The target is a large ribosomal subunit protein uL2 C-terminal domain-containing protein from Mesangiospermae.

Target sequence: MVVNVLPLRSIHEASVVRNVEHHIGDRGTLMRASRDYAIVISHNPDIGISKIKLPSGAKKIVPSGYRAMIG

Starting nanobody, numbered sequentially rather than by an antibody scheme: QVQLVESGGGSVQAGGSLRLSCAASGTISDIQAYGWFRQAPGKEREGVAALDTDDGSTYYADSVKGRFTVSLDNAKNTVYLQMNSLKPEDTALYYCAAIDSESDGDRHRGLFQYWGQGTQVTVSA

Backbone model:
Amino acid sequence: MVVNVLPLRSIHEASVVRNVEHHIGDRGTLMRASRDYAIVISHNPDIGISKIKLPSGAKKIVPSGYRAMIG
Amino acid sequence: QVQLVESGGGSVQAGGSLRLSCAASGTISDIQAYGWFRQAPGKEREGVAALDTDDGSTYYADSVKGRFTVSLDNAKNTVYLQMNSLKPEDTALYYCAAIDSESDGDRHRGLFQYWGQGTQVTVSA
């Protein structure tokens, strides 16, 4: 199934995402397991950061320009 | 509890420089990131810069990129904002803020839960 790949800043809070980039354009190496998802917690658009919750429960700050797949 | 105390504000002419400091105390091991925000009279508070304490990554608003630099002295638990090439538009009350590693963040405050009282920066033409 084809899913949207978008920058985090374009993905609403509470959304489930996968393959979040570790670097711009790295195609989501931050998360490699196909069934493991992250949750978008919140964004700060002024300075371009987002907070996500990893499957481990850890919460991480990442650039809002990092791309992820919805779904 | 985290307490943040800003200092270093003042008046300068356009083109000048200032360095703001923010001393952090309390449960600072829980801080995931520091940030600087500003609010001019009659305007909404806006984010200026942030620093991730895990890997040292820095982030800036477009309006200040190339002019402002955020840094952290871990030994002193003090975050700095070096402001160069200041413009009258930079006039504002500047706040230090922090993100707690354990919380989901504050949606109303763009992730940041802890805030200082602010230090005034005034840039005259």

None of these binders has been made or tested, and all structures and outcomes are computed predictions.

## Trial 1: Ile28 and Ser57

Problem: What do I28V in the binder's CDR1 and S57R in CDR2 do?

Solution: The design ranks better and becomes the baseline. Position 28 stays clear of the target, as Ser57 did. The longer, positively charged Arg57 forms a salt bridge with the target's Asp26, rests against Pro63 and hydrogen-bonds to Tyr66. That reach probably explains the gain, though the mutations are not tried separately.

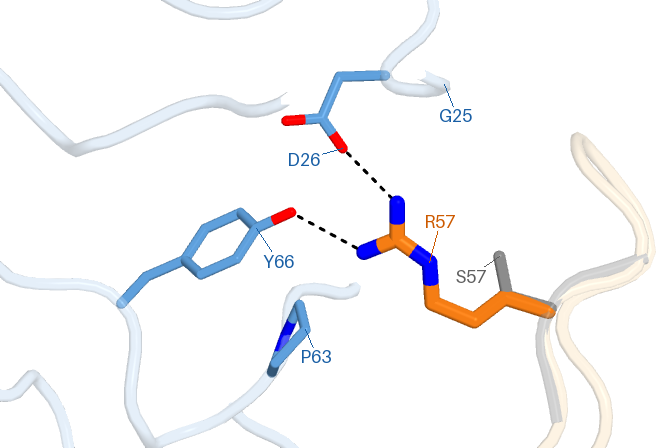
S57R near target Asp26, Pro63 and Tyr66, with the old side chain gray, the new one orange and target residues blue. The close-ups each come from a single predicted structure, whose polar contacts are dashed; only those that persist from model to model count as bonds in the text.

## Trial 2: Asp52 and Tyr59

Problem: How does CDR2 respond to D52G and Y59F?

Solution: It ranks worse. Gly52 gives up a faint touch on the target's Ile61, while Phe59 keeps tyrosine's contacts with target Ile47, Ile49 and Pro63. CDR3 even gains some contacts, so the interface offers no clear explanation.

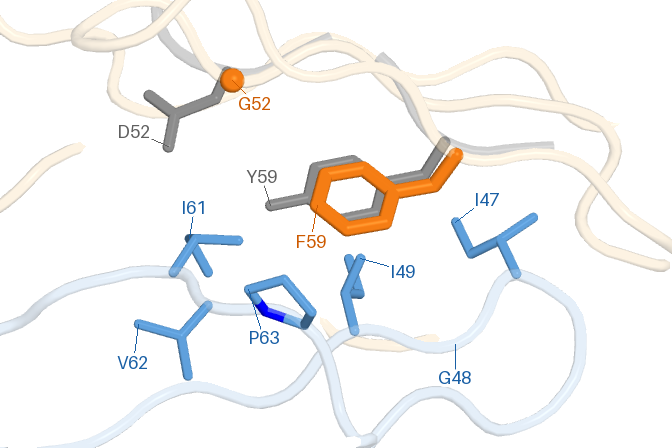
Y59F and D52G beside target Ile47, Ile49, Ile61 and Pro63.

## Trial 3: Arg57 and Asp100

Problem: What happens with R57V in CDR2 and D100Y in CDR3?

Solution: The pair ranks worse. Short, uncharged Val57 loses arginine's contacts with target Asp26, Pro63 and Tyr66. Tyr100 makes a backbone hydrogen bond to target Lys51, which Asp100 only grazed, but this apparently fails to compensate.

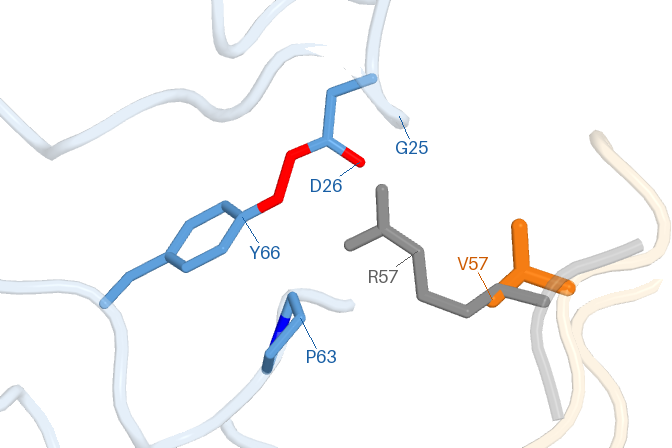
R57V near target Asp26, Pro63 and Tyr66.

## Trial 4: Tyr59 and Asp106

Problem: How does Y59L in CDR2 fare alongside D106Q in CDR3?

Solution: Far worse, and the model cannot place the binder reliably. Leucine may cover target Ile47, Ile49 and Pro63 less well than tyrosine's broad ring. Asp106 has no lasting target contact, but its replacement could still contribute.

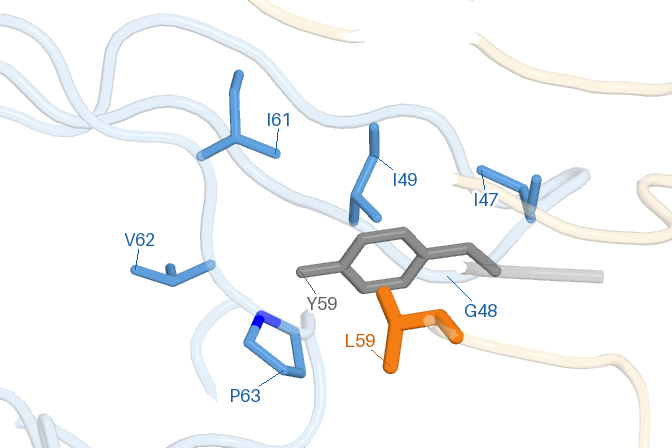
Y59L beside target Ile47, Ile49 and Pro63.

## Trial 5: Asp54 and Tyr59

Problem: What comes of D54H and Y59S, both in CDR2?

Solution: This design ranks far worse, with no dependable binding geometry. Asp54 formed salt bridges with target Arg27 and Lys60, and histidine lacks its negative charge. Serine removes the ring that lay against the target's hydrophobic patch. Either change could be responsible.

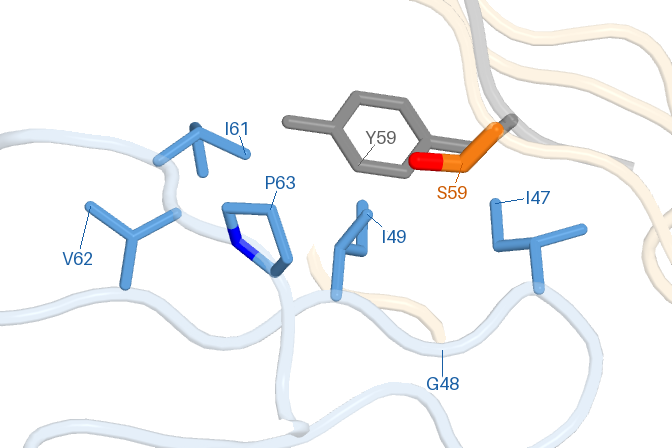
Y59S beside target Ile47, Ile49 and Pro63.

## Trial 6: Asp106

Problem: Does D106N alone change anything?

Solution: The ranking is about the same, and the baseline stays. Neither residue makes sustained contact with the target. Asparagine keeps aspartate's size and polarity, so the charge at this CDR3 position seems dispensable.

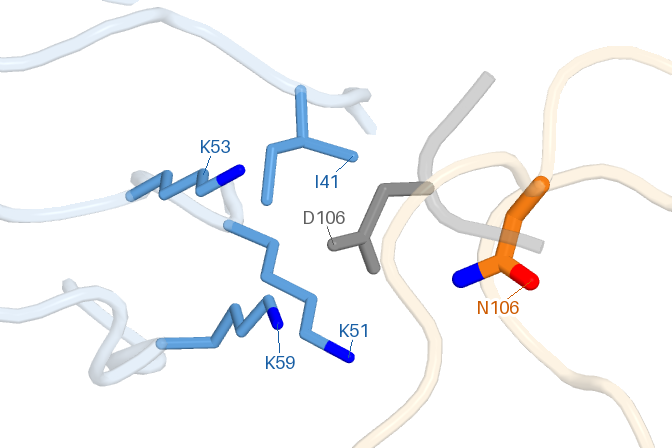
D106N with target Ile41, Lys51, Lys53 and Lys59.

## Trial 7: Asp54

Problem: What does D54Y do by itself?

Solution: It ranks worse. Asp54 paired with the positive charges of target Arg27 and Lys60, and also held Arg27 through packing and a backbone hydrogen bond. Tyr54 merely brushes both residues, suggesting that a bulky ring suits this spot poorly.

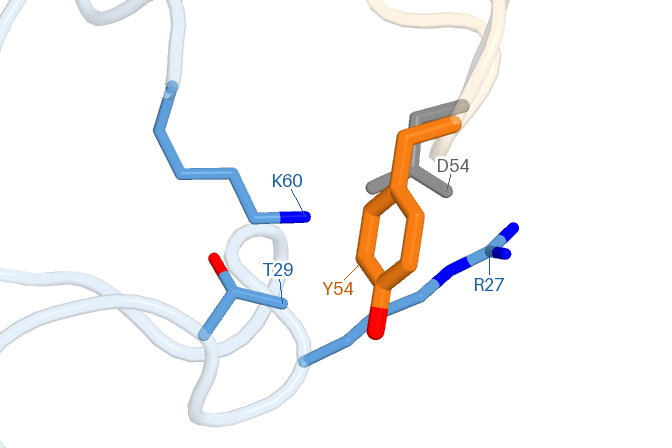
D54Y near target Arg27, Thr29 and Lys60.

## Trial 8: Asp106

Problem: How does the binder take D106I?

Solution: The design ranks far worse, and its placement becomes uncertain. Contacts cannot explain this, since Asp106 has no persistent ones with the target. With asparagine tolerated, one inference is that CDR3 needs a short polar residue here to hold its shape. D106Q may therefore have mattered in trial 4.

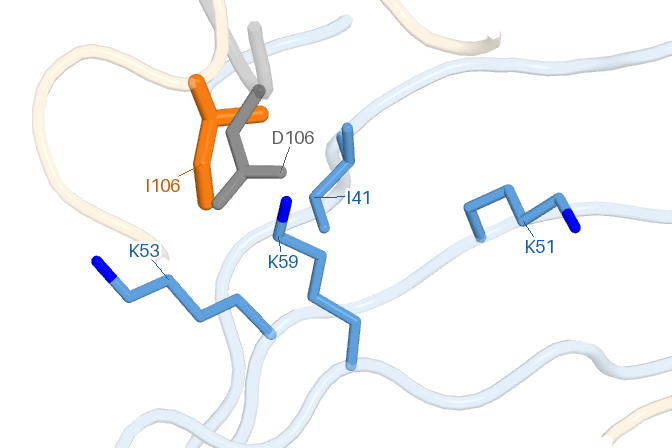
D106I with target Ile41, Lys51, Lys53 and Lys59.

## Trial 9: Ser101

Problem: What is the effect of S101R in CDR3?

Solution: It ranks better and joins the baseline. Ser101 did not engage the target, whereas Arg101 makes a backbone hydrogen bond to target Lys51. No salt bridge appears, so the benefit may come from how the loop sits.

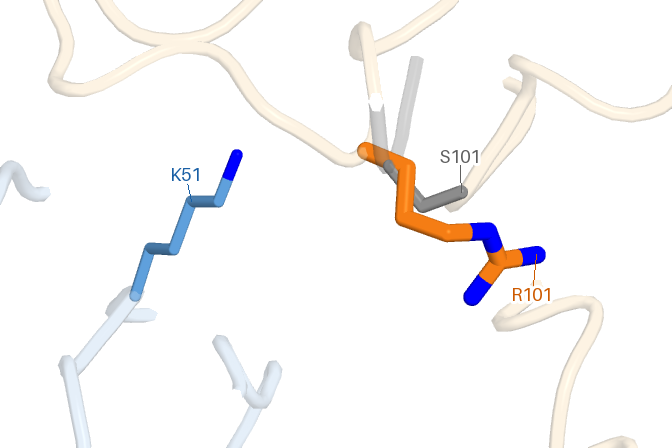
S101R beside target Lys51.

## Trial 10: Arg107 and Phe112

Problem: What if CDR3 carries R107Y and F112Y?

Solution: The result ranks worse. Tyr107 loses arginine's salt bridge with target Glu13. Phe112 packed against target Ile47 and Ile49, but the more polar Tyr112 only skims them and Asn44. The binder's Phe37 and Ala50 also leave target Ile47, and its Asp55 leaves target Arg27. These losses seem to outweigh a new salt bridge from binder Glu102 to target Lys59.

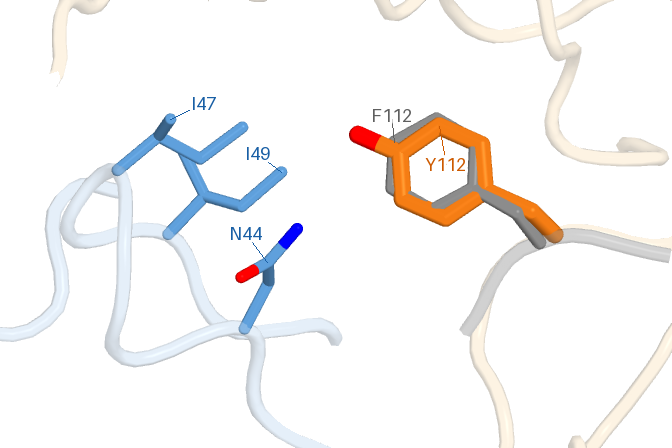
F112Y beside target Asn44, Ile47 and Ile49.

## Trial 11: Ser103 and Phe112

Problem: Where do S103P and F112L leave CDR3?

Solution: The design ranks far worse, with no trustworthy model of the complex. Ser103 made a backbone hydrogen bond to target Lys51, and proline both stiffens the backbone and lacks an amide hydrogen. Leucine also removes the ring against target Ile47 and Ile49. Both are plausible causes.

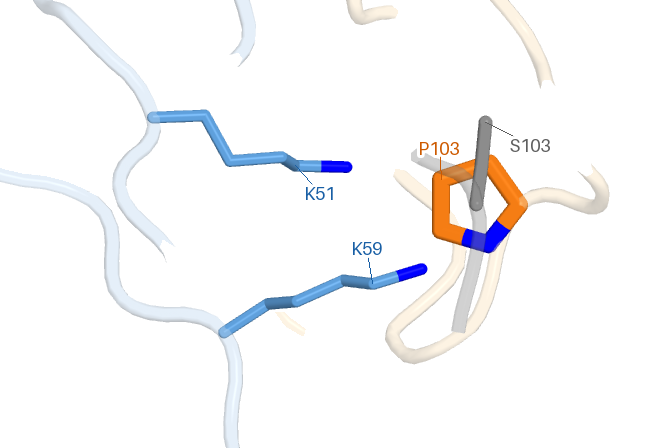
S103P near target Lys51 and Lys59.

## Trial 12: Asp52 and Ser103

Problem: How do D52S in CDR2 and S103G in CDR3 compare with the baseline?

Solution: They rank about level with it and are not kept. Gly103 preserves the backbone hydrogen bond to target Lys51, which evidently needs no serine side chain. Ser52 drops a marginal contact with target Ile61, and binder Phe37 and Ala50 lose target Ile47, at little apparent cost.

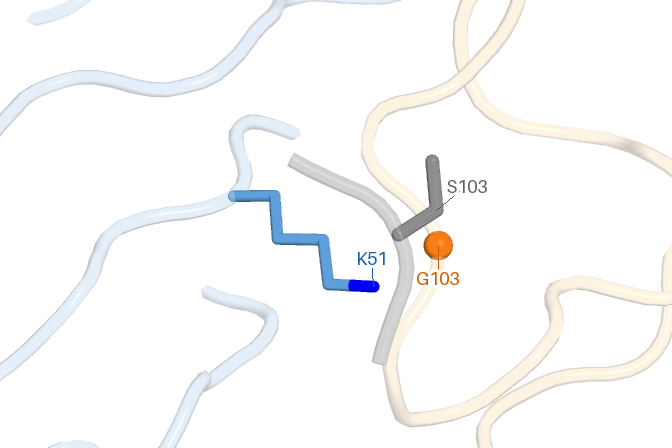
S103G beside target Lys51.

## Trial 13: Ile99 and Gln113

Problem: What follows from I99V and Q113D, at opposite ends of CDR3?

Solution: The design ranks better, and both mutations enter the baseline. Ile99 packed against target Lys51, while the smaller Val99 lightly touches it and Ile61. Gln113 was not engaged, but Asp113 forms a salt bridge with Lys51, a likely source of the gain.

CDR1 shifts too. Binder Gln32 trades its hydrogen bonds to target Lys51 and the Lys59 backbone for one to the Ile61 backbone. It now packs against target Lys60, leaving binder Ala33 to pack against Ile61.

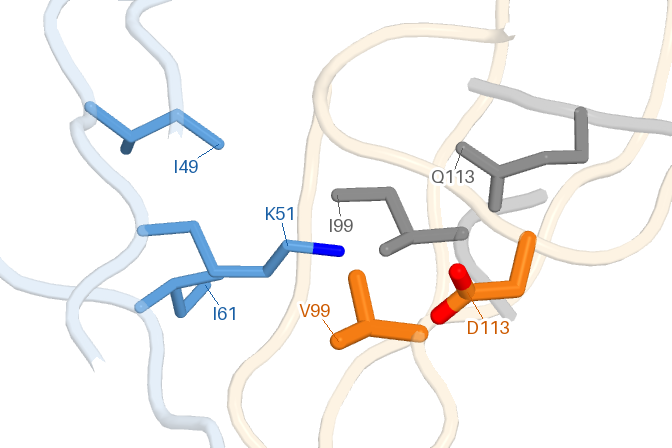
I99V and Q113D near target Ile49, Lys51 and Ile61.

## Trial 14: Arg101 and Asp104

Problem: What do R101Y and D104L do to CDR3?

Solution: Together they rank worse, though their own contacts hardly change. Position 101, now bonded backbone to backbone with target Lys59, keeps that bond, and position 104 still only grazes Lys59. The cost may be indirect. Binder Leu111 loses its hydrogen bond to target Ser42 and its packing against Ser50, and binder Asp52 leaves target Ile61, although binder Gly110 gains a backbone bond to target Lys51.

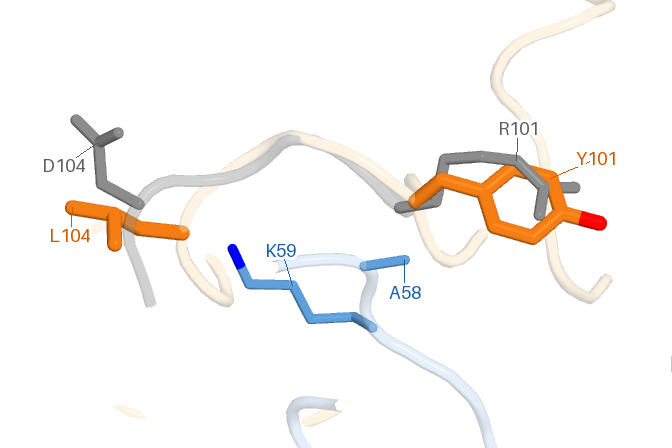
R101Y and D104L near target Ala58 and Lys59.

## Trial 15: Asp113

Problem: Does the extra carbon in D113E matter?

Solution: Yes, the design ranks worse. Glu113 has the same charge but loses the salt bridge with target Lys51. Binder Gln32 returns to its earlier contacts, and Ala33 leaves target Ile61. This isolates Asp113 and suggests that its length matters as well as its charge.

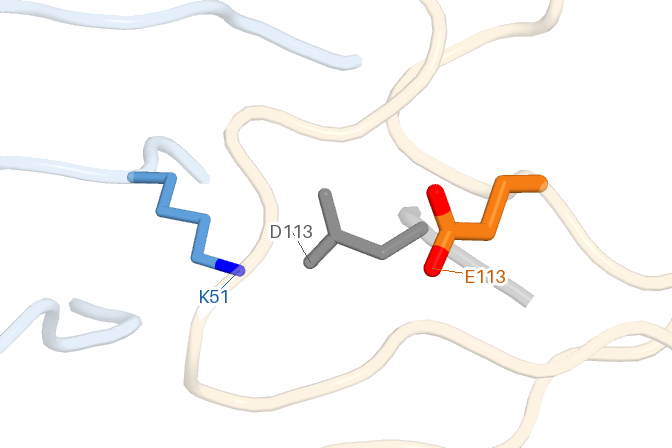
D113E beside target Lys51.

## Trial 16: Asp54 and Leu111

Problem: What results from D54T in CDR2 and L111I in CDR3?

Solution: The ranking barely moves, so the baseline stands. Ile111 keeps leucine's packing across the target's strands, at Ser42 to Asn44 and Ile49 to Lys51. Its backbone still bonds to Lys51, though no longer to Ser42. Thr54 loses the salt bridge with target Lys60, so the trouble with Tyr54 may have been bulk more than lost charge.

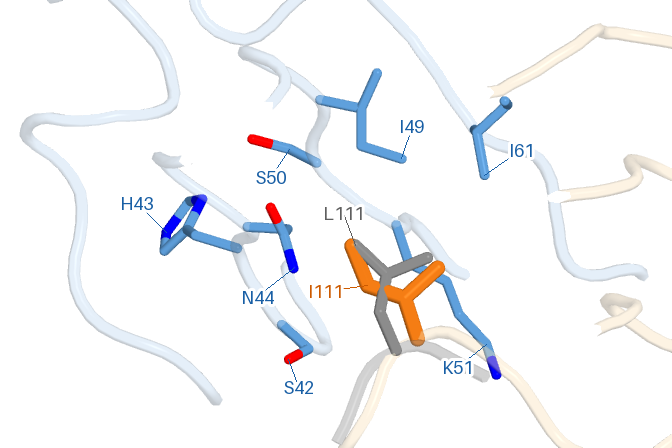
L111I against target Ser42, His43, Asn44, Ile49, Ser50 and Lys51.

## Trial 17: Asp55 and Tyr59

Problem: How does CDR2 fare with D55Y and Y59K?

Solution: It ranks far worse. Tyr55 packs against target Asp26, where Asp55 had placed a like charge. Lys59 of the binder, however, abandons tyrosine's contacts with target Ile61 and Pro63 and lies along Ile47, Gly48 and Ile49. Despite some new packing elsewhere, binder Asp52 and Asp54 lose their salt bridges with target Lys60, and Leu111 its bond to target Ser42. A charge on the hydrophobic patch is the likelier cause, but it is not isolated.

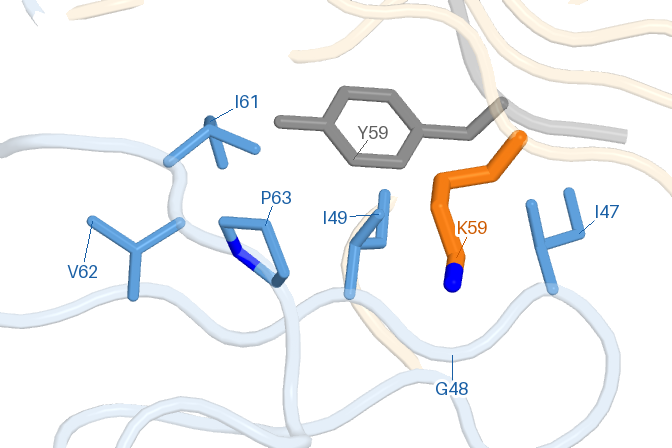
Y59K beside target Ile47, Gly48, Ile49, Ile61 and Pro63.

## What this target wants

The best design comes from trial 13 and carries I28V, S57R, I99V, S101R and Q113D. It ranks far better than the start, with moderate confidence in its predicted interface.

Final sequence: QVQLVESGGGSVQAGGSLRLSCAASGTVSDIQAYGWFRQAPGKEREGVAALDTDDGRTYYADSVKGRFTVSLDNAKNTVYLQMNSLKPEDTALYYCAAVDRESDGDRHRGLFDYWGQGTQVTVSA

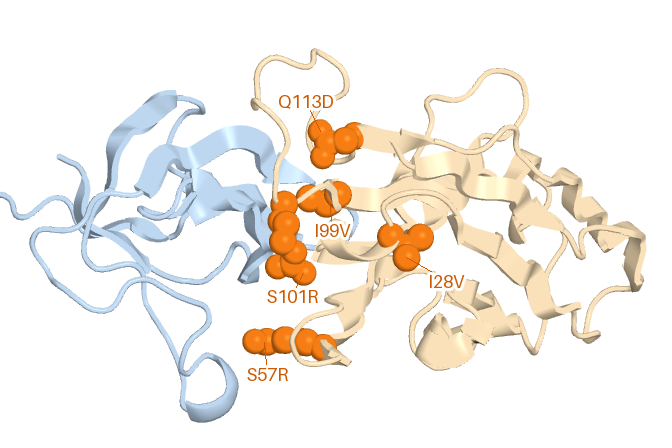
The final complex, with the target pale blue, the binder pale orange and side chains that differ from the start as orange spheres.

The predictions favor a binder that covers the target's exposed strands with hydrophobic side chains. That means Tyr59 against target Ile49, Ile61 and Pro63, Phe112 against target Ile49, and leucine or isoleucine at 111. Every design replacing Tyr59 or Phe112 ranks worse, though always with a second mutation.

Around that core, they favor aspartate at binder position 113 for target Lys51, and arginine at 57 and 101. In the final model Arg57 retains only its hydrogen bond to target Tyr66, while binder Arg101 and Ser103 hold target Lys59 through backbone bonds. Binder Gln32 and Ala33 engage target Ile61. Binder Asp52 and Asp54 pair with target Lys60, though small polar replacements appear tolerable.

The predictions argue against glutamate at 113, a bulky ring at 54 and, less certainly, proline at 103. They also favor keeping position 106 short and polar, since isoleucine there is costly even though the original residue makes no lasting contact with the target.